# Fitting a nanobody to a charged helical surface

How does a binder grip helices where acidic and basic side chains sit beside exposed hydrocarbon? It must cover the nonpolar patches without leaving charges stranded from water. That is the problem posed by this site on 6-carboxy-5,6,7,8-tetrahydropterin synthase from Spirochaetota.

Target: MHSLMVKKDFIASHYLIGGDWGNESRPHAHRYVLELVLGGRTLNRHNYLVDIVEVEEVLTSLALRFKDKLLNELPEFEGQNPSIELFSRILCSAISERIAEVRISSLSVTLWENDSAWARYDISRE

Starting nanobody: QVQLVESGGGLVQAEGSLRLSCLVSGDVNFSLLLGWYRQAPGKQREFVARIFYSGRTKYADSVRGRFTISKDNSKKTLYLQMGSLQPEDTAVYYCRLFDYRSYWGQGTQVTVSS

Nothing here is measured: structures and outcomes alike are computed predictions. Numbering runs sequentially along each chain, without an antibody scheme. Each step edits the best nanobody so far, called the template.

## Phe52Tyr and Tyr100Gly

Binder Phe52, in CDR2, rests on target Glu54 and Glu57; binder Tyr100, in CDR3, covers target Arg65, Pro75 and Glu76. Are these edits a predicted upgrade for binding?

No, a severe downgrade, and the template stays. No reliable pose emerges. Glycine probably removes a needed packing surface.

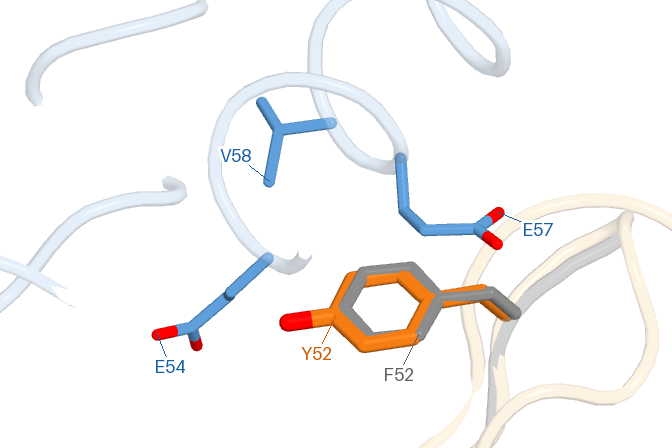
Phe52Tyr overlaid on the template's pose, with the old side chain gray, the new orange, and target Glu54, Glu57 and Val58 blue. The close-ups each come from a single predicted structure, whose polar contacts are dashed; the text goes by what most predictions agree on, which may be fewer bonds.

## Phe52Lys and Arg96Phe

Binder Phe52 touches two target glutamates, and CDR3's Arg96 forms a salt bridge with target Glu97. Is binding predicted to be tighter or looser?

Far looser, so both edits are dropped. The nanobody finds no convincing placement, perhaps because it sacrifices both a ring contact and a charge pair.

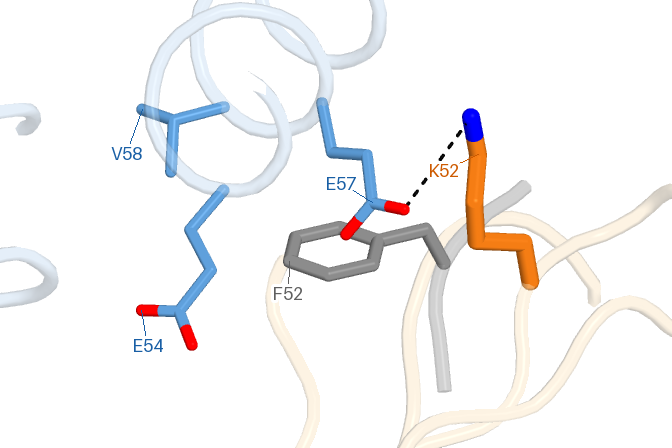
Phe52Lys beside target Glu54, Glu57 and Val58.

## Leu33Arg and Tyr100Leu

CDR1's Leu33 lies against target Arg98, and binder Tyr100 covers the target's Pro75 patch. What happens to the modelled bound state?

It is strongly destabilised, and the template stands. The pose is uncertain, but facing arginines could repel.

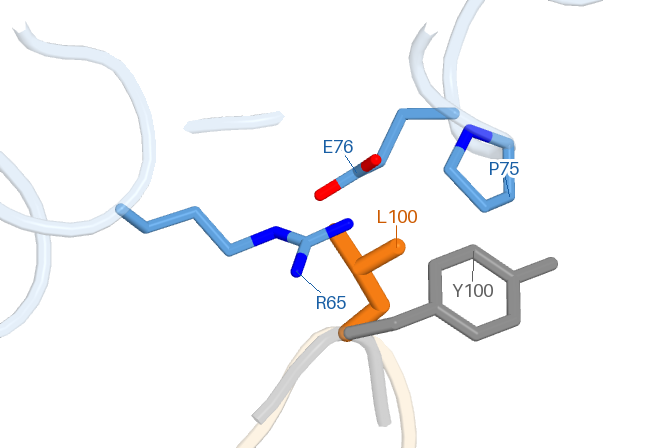
Tyr100Leu overlaid on the template's pose, near target Arg65, Pro75 and Glu76.

## Arg50His and Arg56Lys

In CDR2, Arg50 pairs with target Glu54 and hydrogen-bonds to the target's Arg98 backbone, while Arg56 touches target Val53 and Glu57. Is this variant a poorer predicted binder?

No, a better one, and it becomes the template. His50 grazes target Arg98 and Ala100, and Lys56 keeps target Val53. Framework Phe47 gains target Ala100, while binder Ser102 loses its hydrogen bond to target Glu97. These contacts do not readily explain the gain.

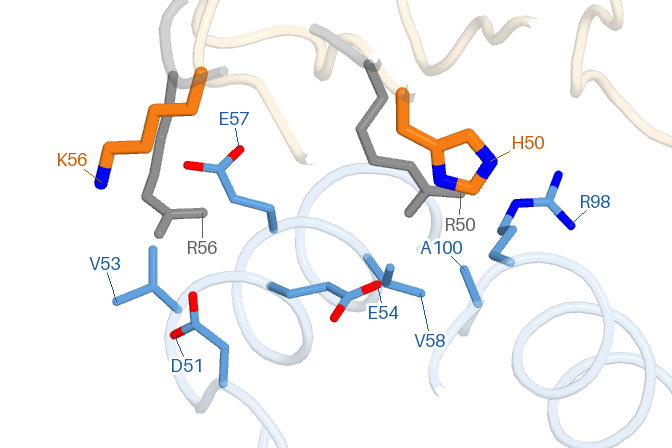
Arg50His and Arg56Lys among target Val53, Glu54, Glu57, Arg98 and Ala100.

## Phe52Asn and Lys58Phe

Binder Phe52 touches target Glu54 and Glu57, and CDR2's Lys58 forms a salt bridge with the former. Is the variant predicted to improve on the template?

No, it is roughly equal and is not adopted. Asn52 hydrogen-bonds to target Glu57, and Phe58 rests on target Glu54. Binder Tyr53 shifts from target Leu64 to Glu57 and Ser61, and binder Ser102 regains its bond. New hydrogen bonds may offset the lost bridge.

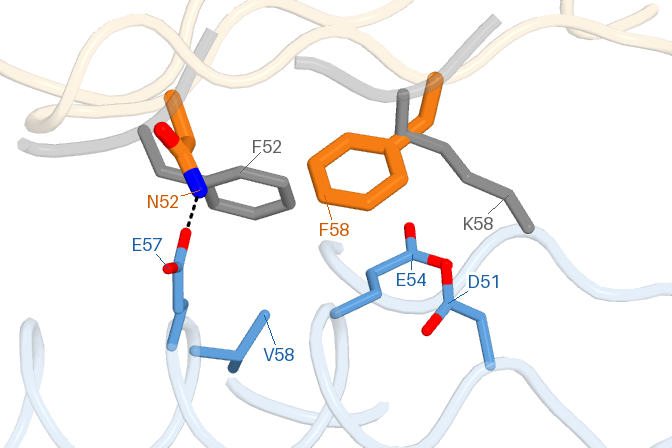
Phe52Asn and Lys58Phe near target Glu54 and Glu57.

## Phe52Lys and Tyr53Met

Binder Phe52 meets the target glutamates, and its CDR2 neighbour Tyr53 meets target Leu64. Is this pair an expected upgrade for binding?

No, a large downgrade, and it is discarded. No dependable pose forms. Two flexible chains may fail to replace the shape of two rings.

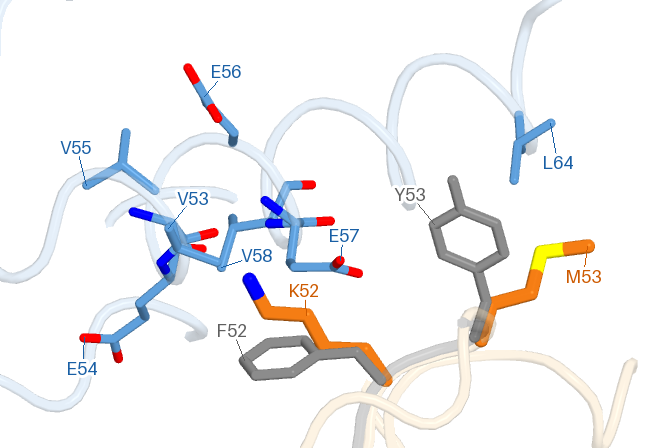
Phe52Lys and Tyr53Met overlaid on the template's pose, near target Glu54, Glu57 and Leu64.

## Lys58Arg and Tyr100Leu

Binder Lys58 pairs with target Glu54, and binder Tyr100 covers target Arg65, Pro75 and Glu76. Tighter or looser predicted binding?

Looser, so the template holds. Arg58 keeps the bridge and adds one to target Glu101, while Leu100 retains tyrosine's partners. The contacts alone do not explain the loss, though leucine may cover this patch less well than a flat ring.

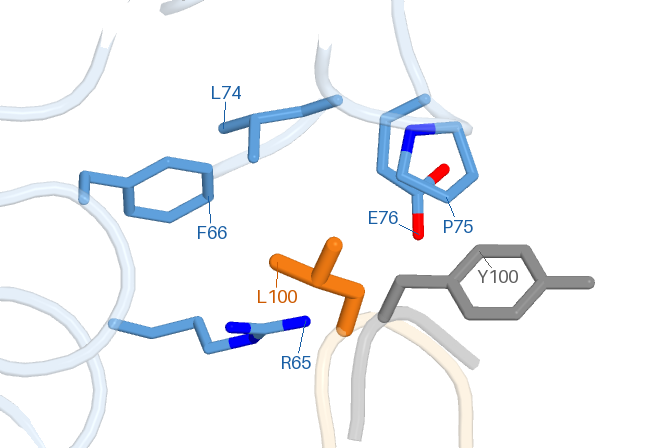
Tyr100Leu against target Arg65, Pro75 and Glu76.

## Leu33Met and Asp99Glu

Binder Leu33 touches target Arg98. CDR3's Asp99 makes a backbone hydrogen bond with that arginine and a salt bridge with target Arg65. How does the computed bound state respond?

It is stabilised, and both edits carry forward. Met33 reaches target Val58 as well as Arg98. Glu99 keeps the backbone bond but lacks the bridge. Target Glu97 regains binder Ser102 and loses binder Phe98. Methionine's reach may help, though neither edit is tested alone.

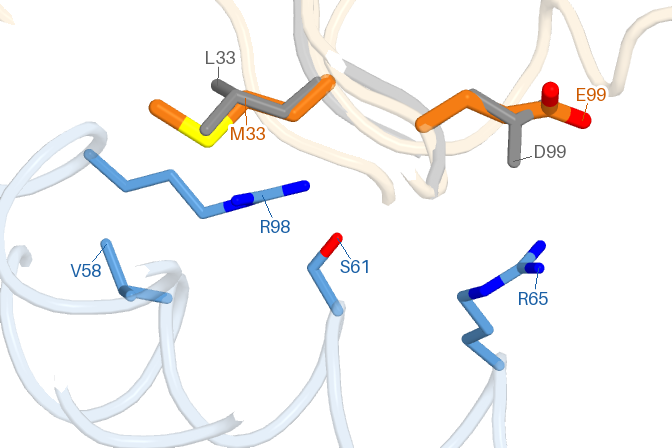
Leu33Met and Asp99Glu with target Val58, Ser61, Arg65 and Arg98.

## Phe98Ala and Tyr100Leu

In CDR3, Phe98 lies on target Arg98, and Tyr100 now on target Pro75 and Glu76. Is the variant expected to be a poorer binder?

Yes, much poorer, and it is set aside. Its placement is unresolved. Removing both rings plausibly strips the loop of packing surface.

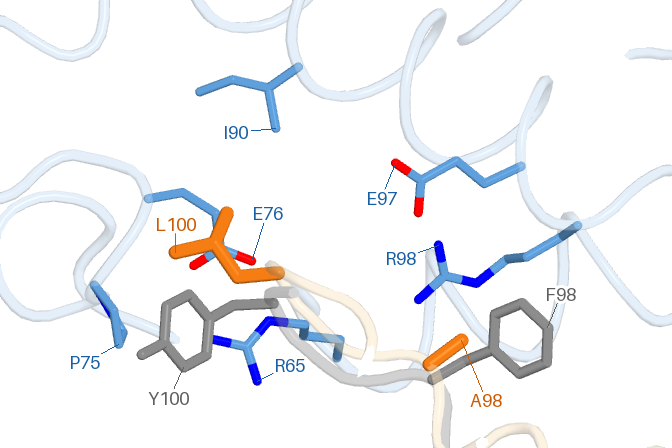
Phe98Ala and Tyr100Leu overlaid on the template's pose, near target Pro75, Glu76 and Arg98.

## Ser54Ile and Tyr100Leu

CDR2's Ser54 hydrogen-bonds to target Glu57, and binder Tyr100 covers target Pro75 and Glu76. Is an improvement predicted?

No, a long step backward, leaving the template unchanged. Ile54 touches target Glu57 without bonding, Leu100 meets target Arg65, Pro75 and Glu76, and binder Met33 loses target Val58. Replacing a carboxylate's hydroxyl partner with hydrocarbon is probably costly.

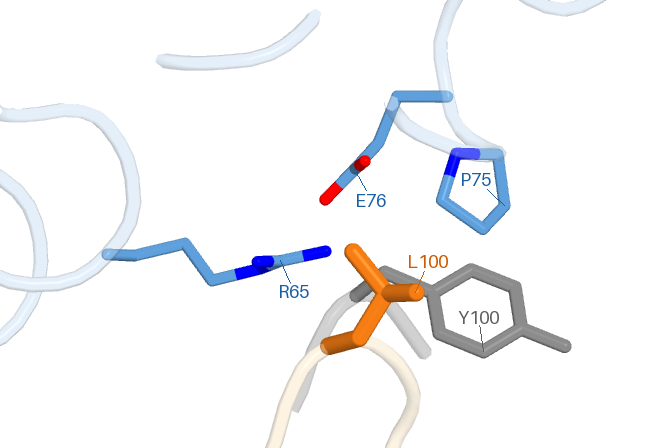
Tyr100Leu beside target Arg65, Pro75 and Glu76.

## Tyr53Leu and Phe98Leu

Binder Tyr53 rests on target Leu64, and binder Phe98 on target Arg98. Are two leucines a predicted upgrade for binding?

No, a steep downgrade, and neither is kept. Leu53 only brushes its partner, while Leu98 stays in contact. Binder Met33 loses target Val58, though binder Arg96 gains a bond to the target's Glu97 backbone. Leucine may lack the rings' reach and breadth.

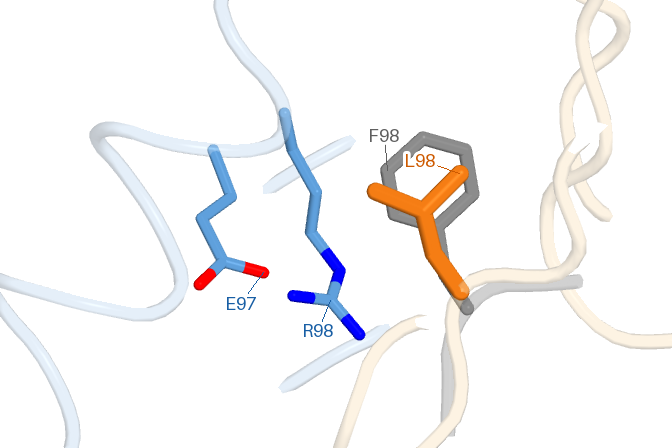
Phe98Leu next to target Glu97 and Arg98.

## Phe52Tyr and Tyr100Trp

Binder Phe52 touches target Glu54 and Glu57, and binder Tyr100 touches target Pro75 and Glu76. Does modelled binding tighten or loosen?

It tightens, giving a new template. Tyr52 rests on target Glu57, and Trp100 keeps tyrosine's partners. Phe52Tyr fares badly alongside Tyr100Gly on an earlier template, so the contrast suggests that a broad ring at binder position 100 matters.

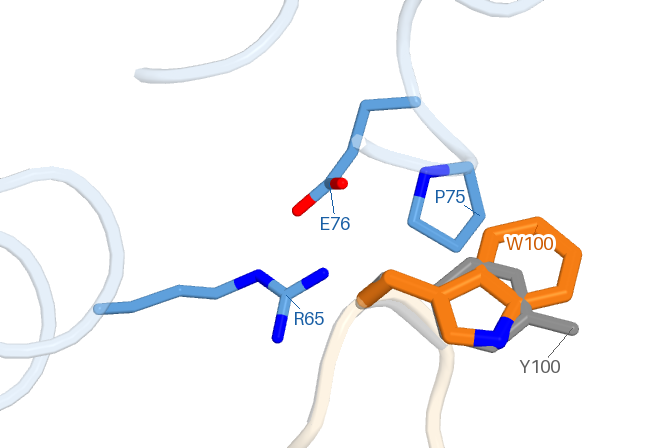
Tyr100Trp with target Arg65, Pro75 and Glu76.

## Met33Asn and Lys56Leu

Binder Met33 spans target Val58 and Arg98, and binder Lys56 now forms a salt bridge with target Glu57. What is the predicted impact on the bound state?

It is greatly destabilised, so the template remains. Asn33 hydrogen-bonds to target Ser61, and Leu56 touches target Val53, Glu54 and Glu57. Binder His50 and Tyr52 gain hydrogen bonds, but the bridges from binder positions 56 and 58 vanish, and binder Leu32 leaves target Leu64 and Arg65. The lost packing and charge pairs probably outweigh the gains.

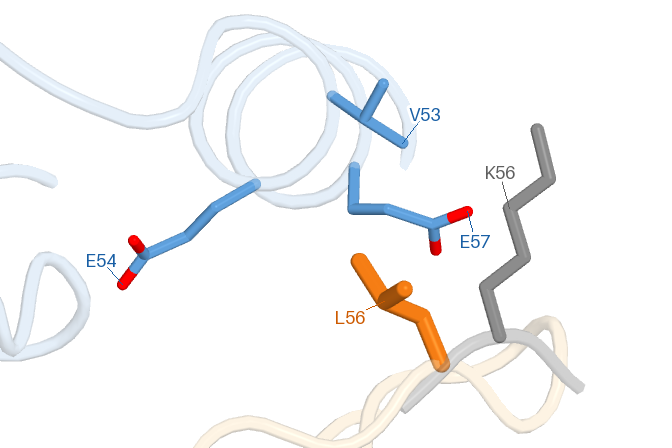
Lys56Leu beside target Val53, Glu54 and Glu57.

## Ser54Thr and Phe98Tyr

Binder Ser54 bonds to target Glu57, and binder Phe98 lies on target Arg98. Is this a poorer predicted binder?

Yes, far poorer, and it is dropped. Both new residues keep those contacts, Thr54 also presses against its partner, and binder Leu32 loses target Arg65. Such small changes leave the large loss unexplained.

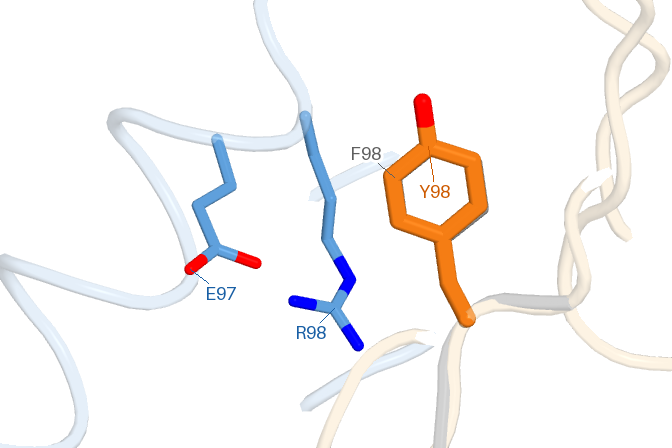
Phe98Tyr near target Glu97 and Arg98.

## Ser54Met and Glu99Met

Binder Ser54 bonds to target Glu57. Binder Glu99 now bridges to target Arg65, besides its backbone bond with target Arg98. Should we expect an improvement?

No, the prediction is a major setback, and the template stays. No trustworthy pose appears, possibly because methionine replaces neither polar side-chain interaction.

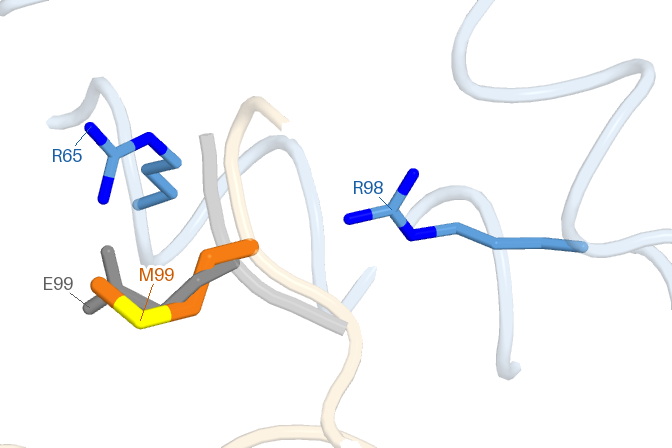
Glu99Met overlaid on the template's pose, near target Arg65 and Arg98.

## Tyr53Arg and Ser54His

Binder Tyr53 touches target Leu64, and binder Ser54 bonds to target Glu57. Is this a computed upgrade for binding?

No, a downgrade, and it is not retained. Arg53 still meets the leucine, His54 bonds to the glutamate, and binder His50 and Tyr52 add hydrogen bonds. However, binder Leu32 loses target Leu64 and Arg65, and binder Met33 loses target Val58. Extra bonds apparently cannot repay lost CDR1 packing.

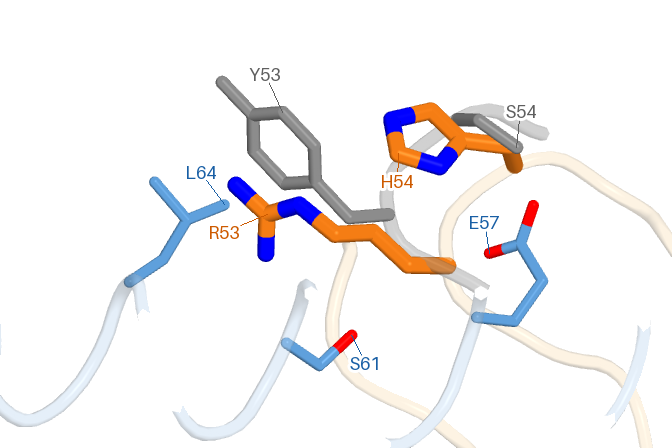
Tyr53Arg and Ser54His with target Glu57, Ser61 and Leu64.

## Tyr52Asn and Glu99Met

Binder Tyr52 rests on target Glu57, and binder Glu99 engages target Arg65 and Arg98. Is tighter or looser binding expected?

Much looser, so the template is kept. The pose is again uncertain. Both variants carrying Glu99Met fare badly, suggesting that the charge matters.

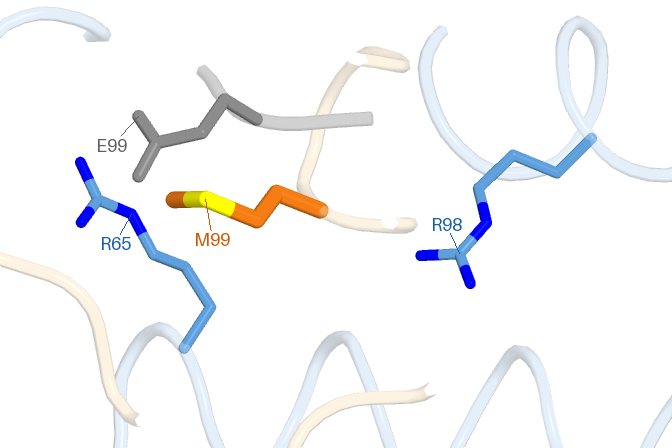
Glu99Met beside target Arg65 and Arg98.

## What this target wants

The best design carries Leu33Met, Arg50His, Phe52Tyr, Arg56Lys, Asp99Glu and Tyr100Trp. It is predicted to be far better than the start, with a confidently modelled interface.

Final nanobody: QVQLVESGGGLVQAEGSLRLSCLVSGDVNFSLMLGWYRQAPGKQREFVAHIYYSGKTKYADSVRGRFTISKDNSKKTLYLQMGSLQPEDTAVYYCRLFEWRSYWGQGTQVTVSS

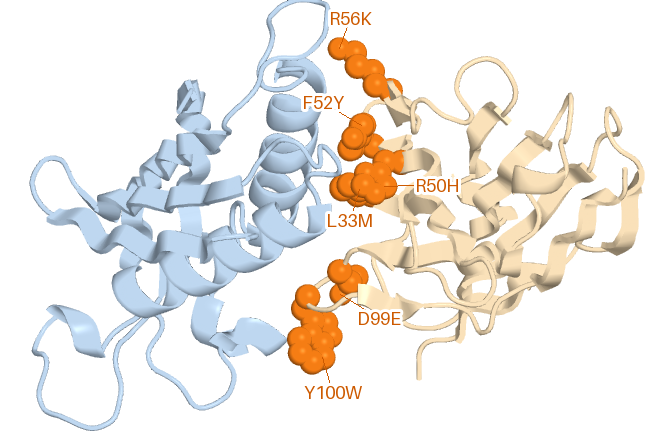
The final complex, with the target pale blue, the binder pale orange and the changed side chains as orange spheres.

Because edits come in pairs, individual preferences remain inferences. The predictions favor binder aromatics at 100 over target Pro75 and Glu76, at 98 (specifically phenylalanine) on target Arg98, and at 53 on target Leu64. They favor nonpolar binder residues at 32 and 33, against target Leu64 and Val58 respectively.

Facing target Glu54 and Glu57, they favor serine at binder position 54, lysines at 56 and 58, and a ring at 52, although Phe52Asn with Lys58Phe is tolerated. Binder Arg96 and an acid at 99 complement target Glu97 and Arg65.

They disfavor binder leucine or glycine at 100, lysine at 52, polar residues at 33, methionine at 99 and larger residues at 54. Added hydrogen bonds or salt bridges are no guarantee of better predicted binding, especially when packing is given up for them.